# Mutating an antibody Fv against an Escherichia coli transposase family protein

The starting design is a 228-residue antibody Fv that sits against a largely helical surface of a transposase family protein from Escherichia coli. The target sequence may represent a single domain.

Target: MELKKLMEHISIIPDYRQAWKVEHKLSDILLLTICAVISGAEGWEDIEDLGETHLNFLKQYGDFENGIPVHDTIARVVAGAYTLL

Starting design: VH: QVQLQQPGAELVMPGASVKLSCKASGYTFTKYYLHWVKQRPGEGLEWIGEIMPLFDLTNDNQKFKGKATLTVDKSSSTAYMQLSSLTSEDSAVYYCARETDRRQRPAGIAYWGQGTSVTVSS VL: DIQMTQSPSSLSASLGGKVTITCKASQDIRKYLAWYQHKPGKGPRLLIHYGSNLQPGIPSRFSGSGSGRDYSFSISNLEPVDIATYYCLQLIGYYTFGAGTKLELK

Structure prediction before any mutation:
Amino acid sequence: MELKKLMEHISIIPDYRQAWKVEHKLSDILLLTICAVISGAEGWEDIEDLGETHLNFLKQYGDFENGIPVHDTIARVVAGAYTLL
Amino acid sequence: QVQLQQPGAELVMPGASVKLSCKASGYTFTKYYLHWVKQRPGEGLEWIGEIMPLFDLTNDNQKFKGKATLTVDKSSSTAYMQLSSLTSEDSAVYYCARETDRRQRPAGIAYWGQGTSVTVSS
Amino acid sequence: DIQMTQSPSSLSASLGGKVTITCKASQDIRKYLAWYQHKPGKGPRLLIHYGSNLQPGIPSRFSGSGSGRDYSFSISNLEPVDIATYYCLQLIGYYTFGAGTKLELK
């Protein structure tokens, strides 16, 4: 599996949020979430923890200059994206 | 039961390369990051880097760029670290290690191999 | 990059006593810090994760505390099996060990 191909599929998902208000793109939050879930994460706090402990890995594929979003943000953004599907 | 099997020792010539192995068992190899750690005689532990086996992608300590290359073979559940252009500074024990179970938040490093002692002769 | 300053580099203490080891990070690491025991010929042993959480099977005489940049690790009721080198490890983004603390018994 190539991460680059995964990112191509993720990047076509439109971001429903106002762009000027967000610190993390939808595609970056989905990258974090998918990597964590594949690694066995079982909740939003676990996803945040995986992001923090693997930040430099994630920076190779997404924009995390503002660090990792907190778990509440991850939960809200992913839930919002799910309802659009 | 999580196990990481490493050869006990490698004797190598200066200027050569060596490829150290770490055979994993007792868990789903692609789900967990693997780490490599160096310890020279009489010195502390030093993190070399990590690899995500599913994507075969690494995050390495800059100090080891050009020295250490991390790879995996998913079909055999084996991680490798190649050390190039060996010098006496590379004589050390090298550990592979797996991160903690996902239930133990946040992740850390919990399962360690016994280490491979690399000796770069003369 | 985050540097870890571990103190002291070595300790001598009596059986039954208590020792404390500290690690200071160059920036806030929000408790993403673990403590390890390392004996020659064996892989390191995880004792404490997330600053204070005792690993299963580790005796309660081991403890960890701290927040922000400042973290402490203590062993009470010292036993001969505690002779080892102890390391902190910070876990944000990449991994940085402290320089280690050699524990010897008087």

All structures and binding changes are computed, not measured in the laboratory. Numbering is sequential along each chain. Binder residues are labelled VH or VL, and unlabelled residues belong to the target.

VH Leu54, VH Phe55 and VH Leu57 cover the target's N-terminus and nearby Ile38, Phe57 and Tyr61. VH Glu50 and VH Glu99 hydrogen-bond to His54, while VH Arg105, VL Arg30 and VL Tyr32 meet an acidic stretch containing Glu45, Asp49 and Glu52. Each step mutates the best design so far, called the incumbent.

## Step 1: VL Y32V

Swapped into the incumbent, VL Y32V impairs predicted binding. The tyrosine hydrogen-bonds to Asp49 and lies against Glu52 and Thr53. The variant cannot be placed reliably, but valine has no hydroxyl and probably lacks the reach to cover this surface.

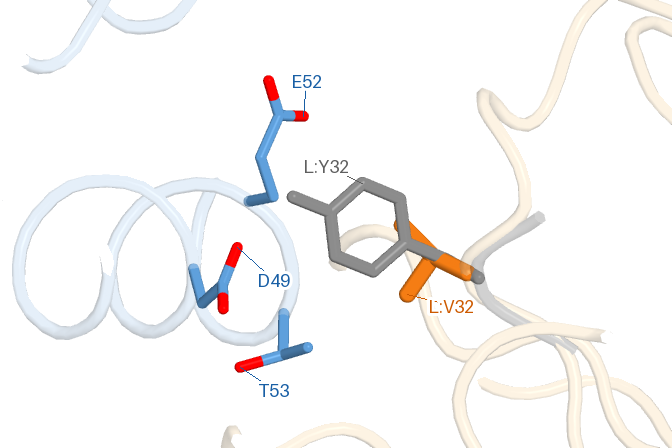
VL Y32V beside target Asp49, Glu52 and Thr53, with the old side chain gray, the new one orange and target residues blue. These views use one predicted model apiece and draw its polar contacts as dashes; only those that persist from model to model count as bonds in the text.

## Step 2: VL R30S and L91H

Carrying VL R30S and L91H, the binder is predicted to bind worse than the incumbent. Serine cannot replace the arginine's salt bridge to Glu52, and histidine adds a polar ring where leucine grazes Glu52 and Thr53. With the pose uncertain, either could be responsible.

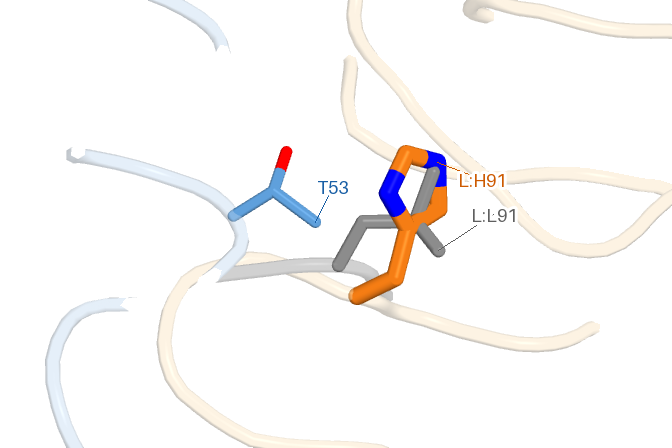
VL L91H beside target Thr53.

## Step 3: VH T58S and R105P, VL Y32Q and L91Y

According to the prediction, this variant binds worse than the incumbent. It removes the arginine that pairs with Glu45 and Asp49, together with the tyrosine tested in step 1. Poorer coverage of the acidic stretch is plausible, although no dependable pose supports this.

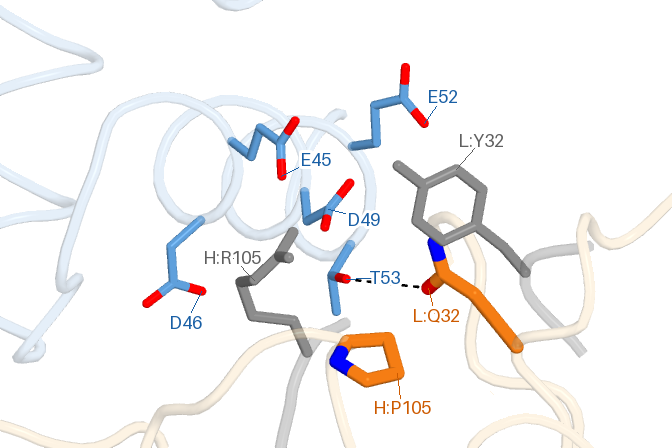
VL Y32Q and VH R105P with target Glu45, Asp46, Asp49, Glu52 and Thr53.

## Step 4: VH L54G

For VH L54G, predicted binding is sharply up, and the variant becomes the incumbent. Leucine rests on Ile38, whereas glycine forms a main-chain hydrogen bond with Met1. VH Phe55 now reaches Cys35 and Ile38, and VH Met52 reaches Ser39, although contacts with Ala41 and Glu45 are lost. Removing the side chain probably lets the loop settle closer and seat its phenylalanine.

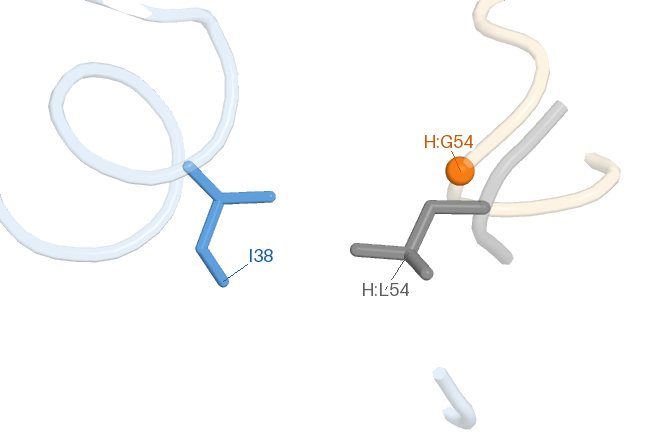
VH L54G beside target Ile38.

## Step 5: VH K31V, VL G93W

Introduced into the incumbent, VH K31V and VL G93W severely impair modelled binding. The lysine only skims Ile38 through Gly40, while the glycine makes a backbone hydrogen bond with Glu52. Tryptophan may crowd that close approach, but the mutations are not separated and the pose is unresolved.

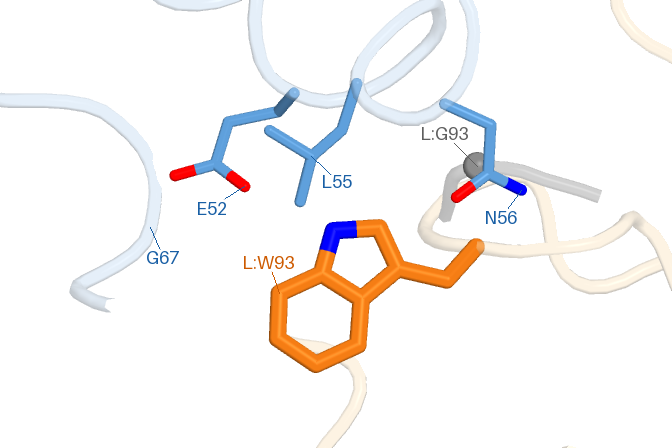
VL G93W with target Glu52, Leu55, Asn56 and Gly67.

## Step 6: VH K31L, F55W and R103K, VL Y94H

With these mutations, the binder is expected to bind worse than the incumbent. VH Trp55 keeps most of the phenylalanine's contacts, but both it and VH Gly54 lose Met1. VH Lys103 gives up the arginine's contacts with Glu42 and Asp46. Gains such as VH Leu31 touching Ser39 and VL His94 hydrogen-bonding to Asn56 apparently do not compensate.

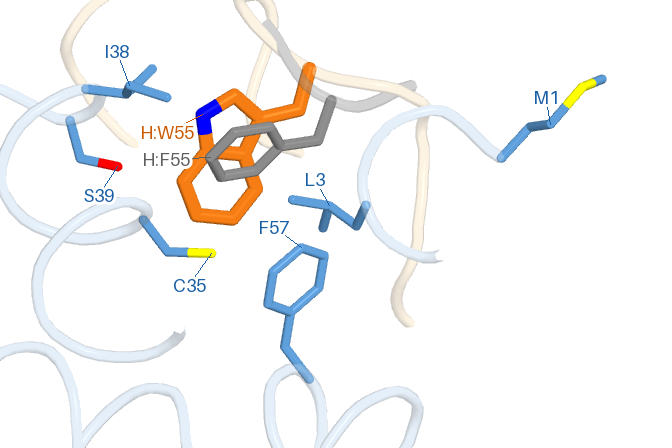
VH F55W with target Met1, Leu3, Cys35, Ile38, Ser39 and Phe57.

## Step 7: VH Y33F and L57E

The prediction has the VH Y33F and L57E variant binding better than the incumbent, which it replaces. VH Phe33 retains the tyrosine's packing against His54 and Phe57. VH Glu57 keeps the leucine's contacts and adds a hydrogen bond to Tyr61. Elsewhere, VH Arg105 regains Glu45 and VL Tyr95 meets Thr53, while VH Arg103 and VL Gly93 lose hydrogen bonds. The new bond to Tyr61 may help, but neither mutation is tested alone.

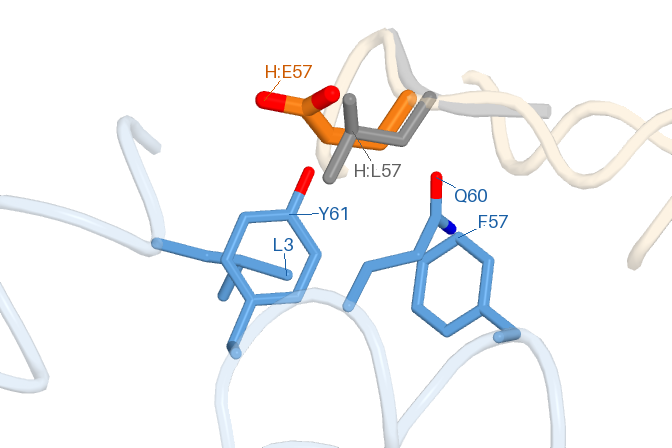
VH L57E with target Leu3, Phe57, Gln60 and Tyr61.

## Step 8: VH Y32H

For VH Y32H, predicted binding is essentially flat, and the incumbent stays. Neither ring engages the target consistently, which probably explains the tolerance. The Glu45 and Thr53 contacts gained in step 7 disappear without evident cost.

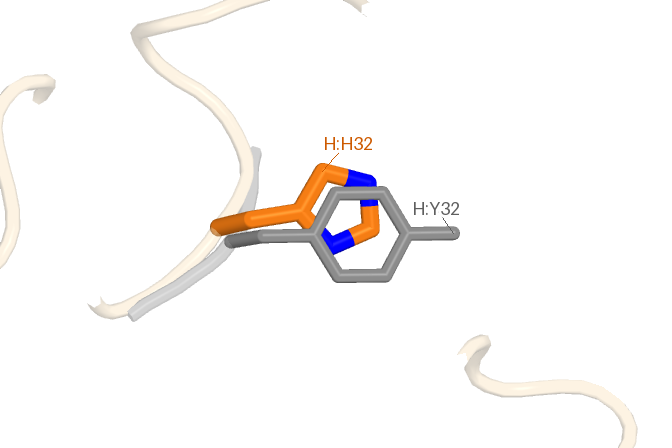
VH Y32H, with no target residue near enough to draw.

## Step 9: VH M52L, F55I, R102D and R105Y

Placed in the incumbent, these mutations greatly weaken predicted binding. Two reshape the side chains covering Leu3, Cys35, Ile38, Ser39 and Phe57. The others remove two positive charges and add a negative one near the acidic stretch. Poorer packing and repulsion are both plausible, but no reliable pose emerges.

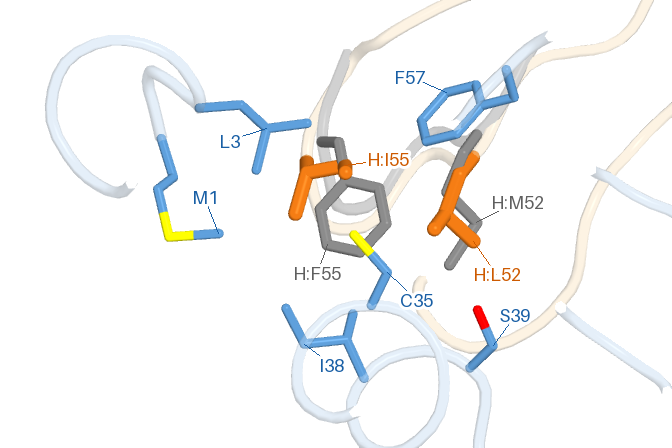
VH F55I and M52L with target Met1, Leu3, Cys35, Ile38, Ser39 and Phe57.

## Step 10: VH R105Y

Carrying VH R105Y alone, the binder is predicted to bind much like the incumbent, which is retained. The salt bridges to Glu45 and Asp49 vanish, and tyrosine finds no lasting partner. VH Arg102 shifts from Ser39 and Gly40 to hydrogen-bond with His54. The bridges thus appear dispensable here, and this mutation alone is unlikely to explain step 9.

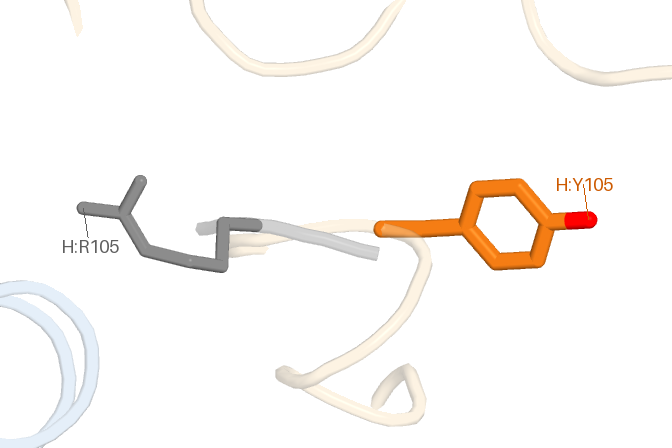
VH R105Y, with the old binder overlaid on the new pose and no target residue within drawing range.

## Step 11: VH F55K and N59T

According to the prediction, the VH F55K and N59T variant binds far worse than the incumbent. The Fv adopts a different pose, with lysine against Thr53, away from the phenylalanine's hydrophobic patch. Threonine loses the asparagine's contacts with Asn56 and Phe57. The cost of burying a charge in that patch may drive the rearrangement.

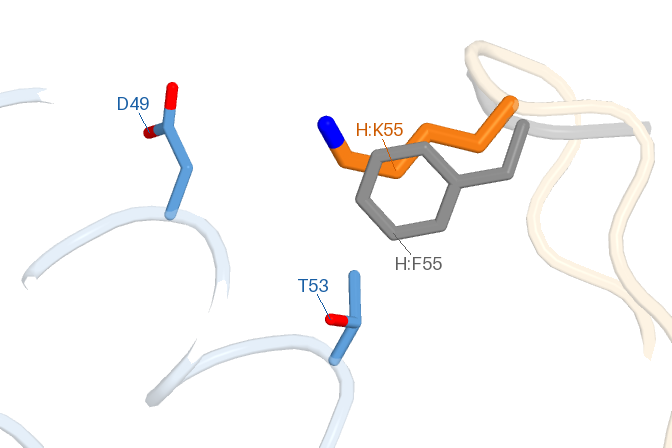
VH F55K with target Asp49 and Thr53, the old binder overlaid on the new pose.

## Step 12: VH F55N and E57L, VL Y32W and G93S

For this combination, computed binding is sharply down. VH Asn55 only brushes the hydrophobic patch, and VH Leu57 cannot hydrogen-bond to Tyr61. VL Trp32 preserves the tyrosine's packing but loses its hydrogen bond to Asp49. These losses seem to outweigh new links from VL Ser93 to Asn56 and from VH Arg103 to Glu42.

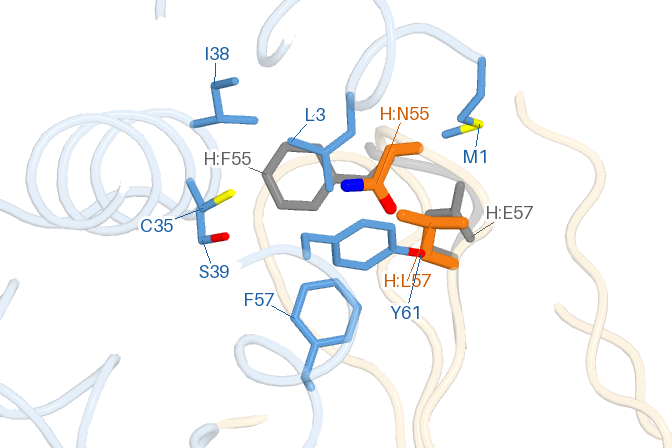
VH E57L and F55N with target residues including Leu3, Cys35, Ile38, Phe57 and Tyr61.

## Step 13: VH R102D, VL G93I

Swapped into the incumbent, VH R102D and VL G93I strongly impair predicted binding. The arginine hydrogen-bonds to the Ser39 backbone and lies along Gly40 and Leu50. Aspartate is shorter and may be repelled by nearby acids, while isoleucine may crowd Glu52 and Asn56. The variant's placement is too uncertain to distinguish these explanations.

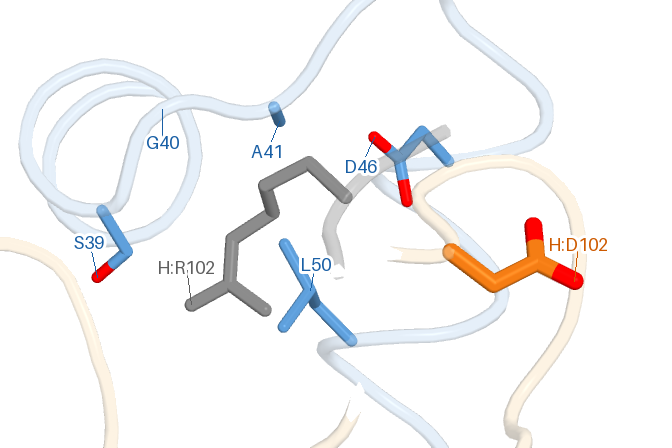
VH R102D overlaid on the earlier pose, with target Ser39, Gly40, Ala41, Asp46 and Leu50.

## Step 14: VH Y32H and T58Q, VL N53T and I92T

Carrying these mutations, the binder is predicted to bind better than the incumbent, and all four are kept. Of the new residues, only VL Thr92 touches the target, lightly, at Glu52. VH Gln58 loses the threonine's backbone hydrogen bond to Gln60, and VH Asp56 takes over the Tyr61 hydrogen bond from VH Glu57. These contacts do not explain the gain.

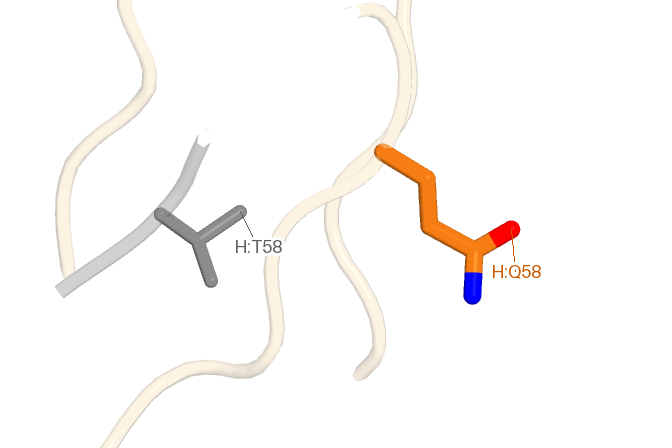
VH T58Q, with the old binder overlaid on the new pose and no target residue close enough to show.

## Step 15: VH F55I and R103G, VL G93L and Y94H

In the prediction, this variant binds far worse than the incumbent. It replaces the ring on the hydrophobic patch, the arginine touching Glu42 and the tyrosine against Asn56, and adds bulk at VL position 93. Any of these could contribute, and no trustworthy pose is obtained.

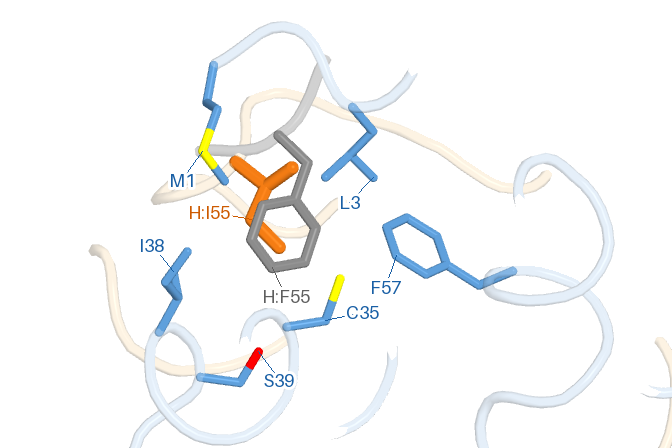
VH F55I with target Met1, Leu3, Cys35, Ile38, Ser39 and Phe57.

## The resulting design and the target's preferences

The best design comes from step 14 and carries VH Y32H, Y33F, L54G, L57E and T58Q with VL N53T and I92T. It is predicted to bind far better than the start, with moderate confidence in its modelled interface.

Final design: VH: QVQLQQPGAELVMPGASVKLSCKASGYTFTKHFLHWVKQRPGEGLEWIGEIMPGFDEQNDNQKFKGKATLTVDKSSSTAYMQLSSLTSEDSAVYYCARETDRRQRPAGIAYWGQGTSVTVSS VL: DIQMTQSPSSLSASLGGKVTITCKASQDIRKYLAWYQHKPGKGPRLLIHYGSTLQPGIPSRFSGSGSGRDYSFSISNLEPVDIATYYCLQLTGYYTFGAGTKLELK

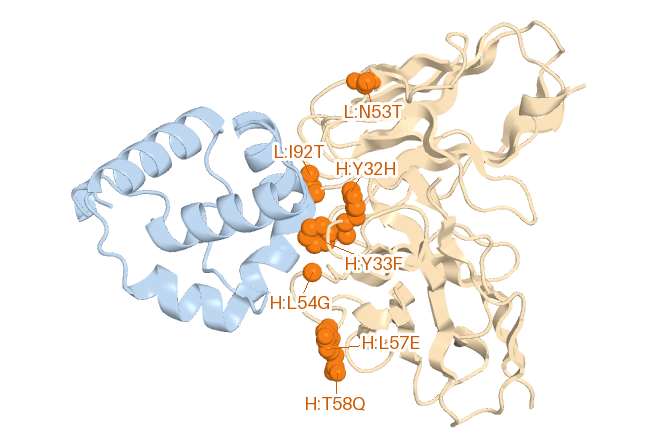
The final complex, with the target pale blue, the binder pale orange and side chains that differ from the start as orange spheres.

The predictions favor glycine at VH 54, the only improvement traced to a single mutation, beside a phenylalanine at VH 55 that covers Leu3, Cys35, Ile38 and Phe57. They also favor tyrosine at VL 32, which combines packing with a hydrogen bond to Asp49. The best design surrounds His54 with an aromatic ring at VH 33 and glutamates at VH 50 and 99, although those glutamates are never varied. It also offers Tyr61 an acidic partner and keeps arginines at VH 102 and VL 30, whereas the charge at VH 105 appears optional.

The predictions argue against valine at VL 32 and, more tentatively, against replacing VH Phe55, enlarging VL Gly93 or placing aspartate at VH 102. Every variant with one of those last three changes fares worse, but each also carries other mutations.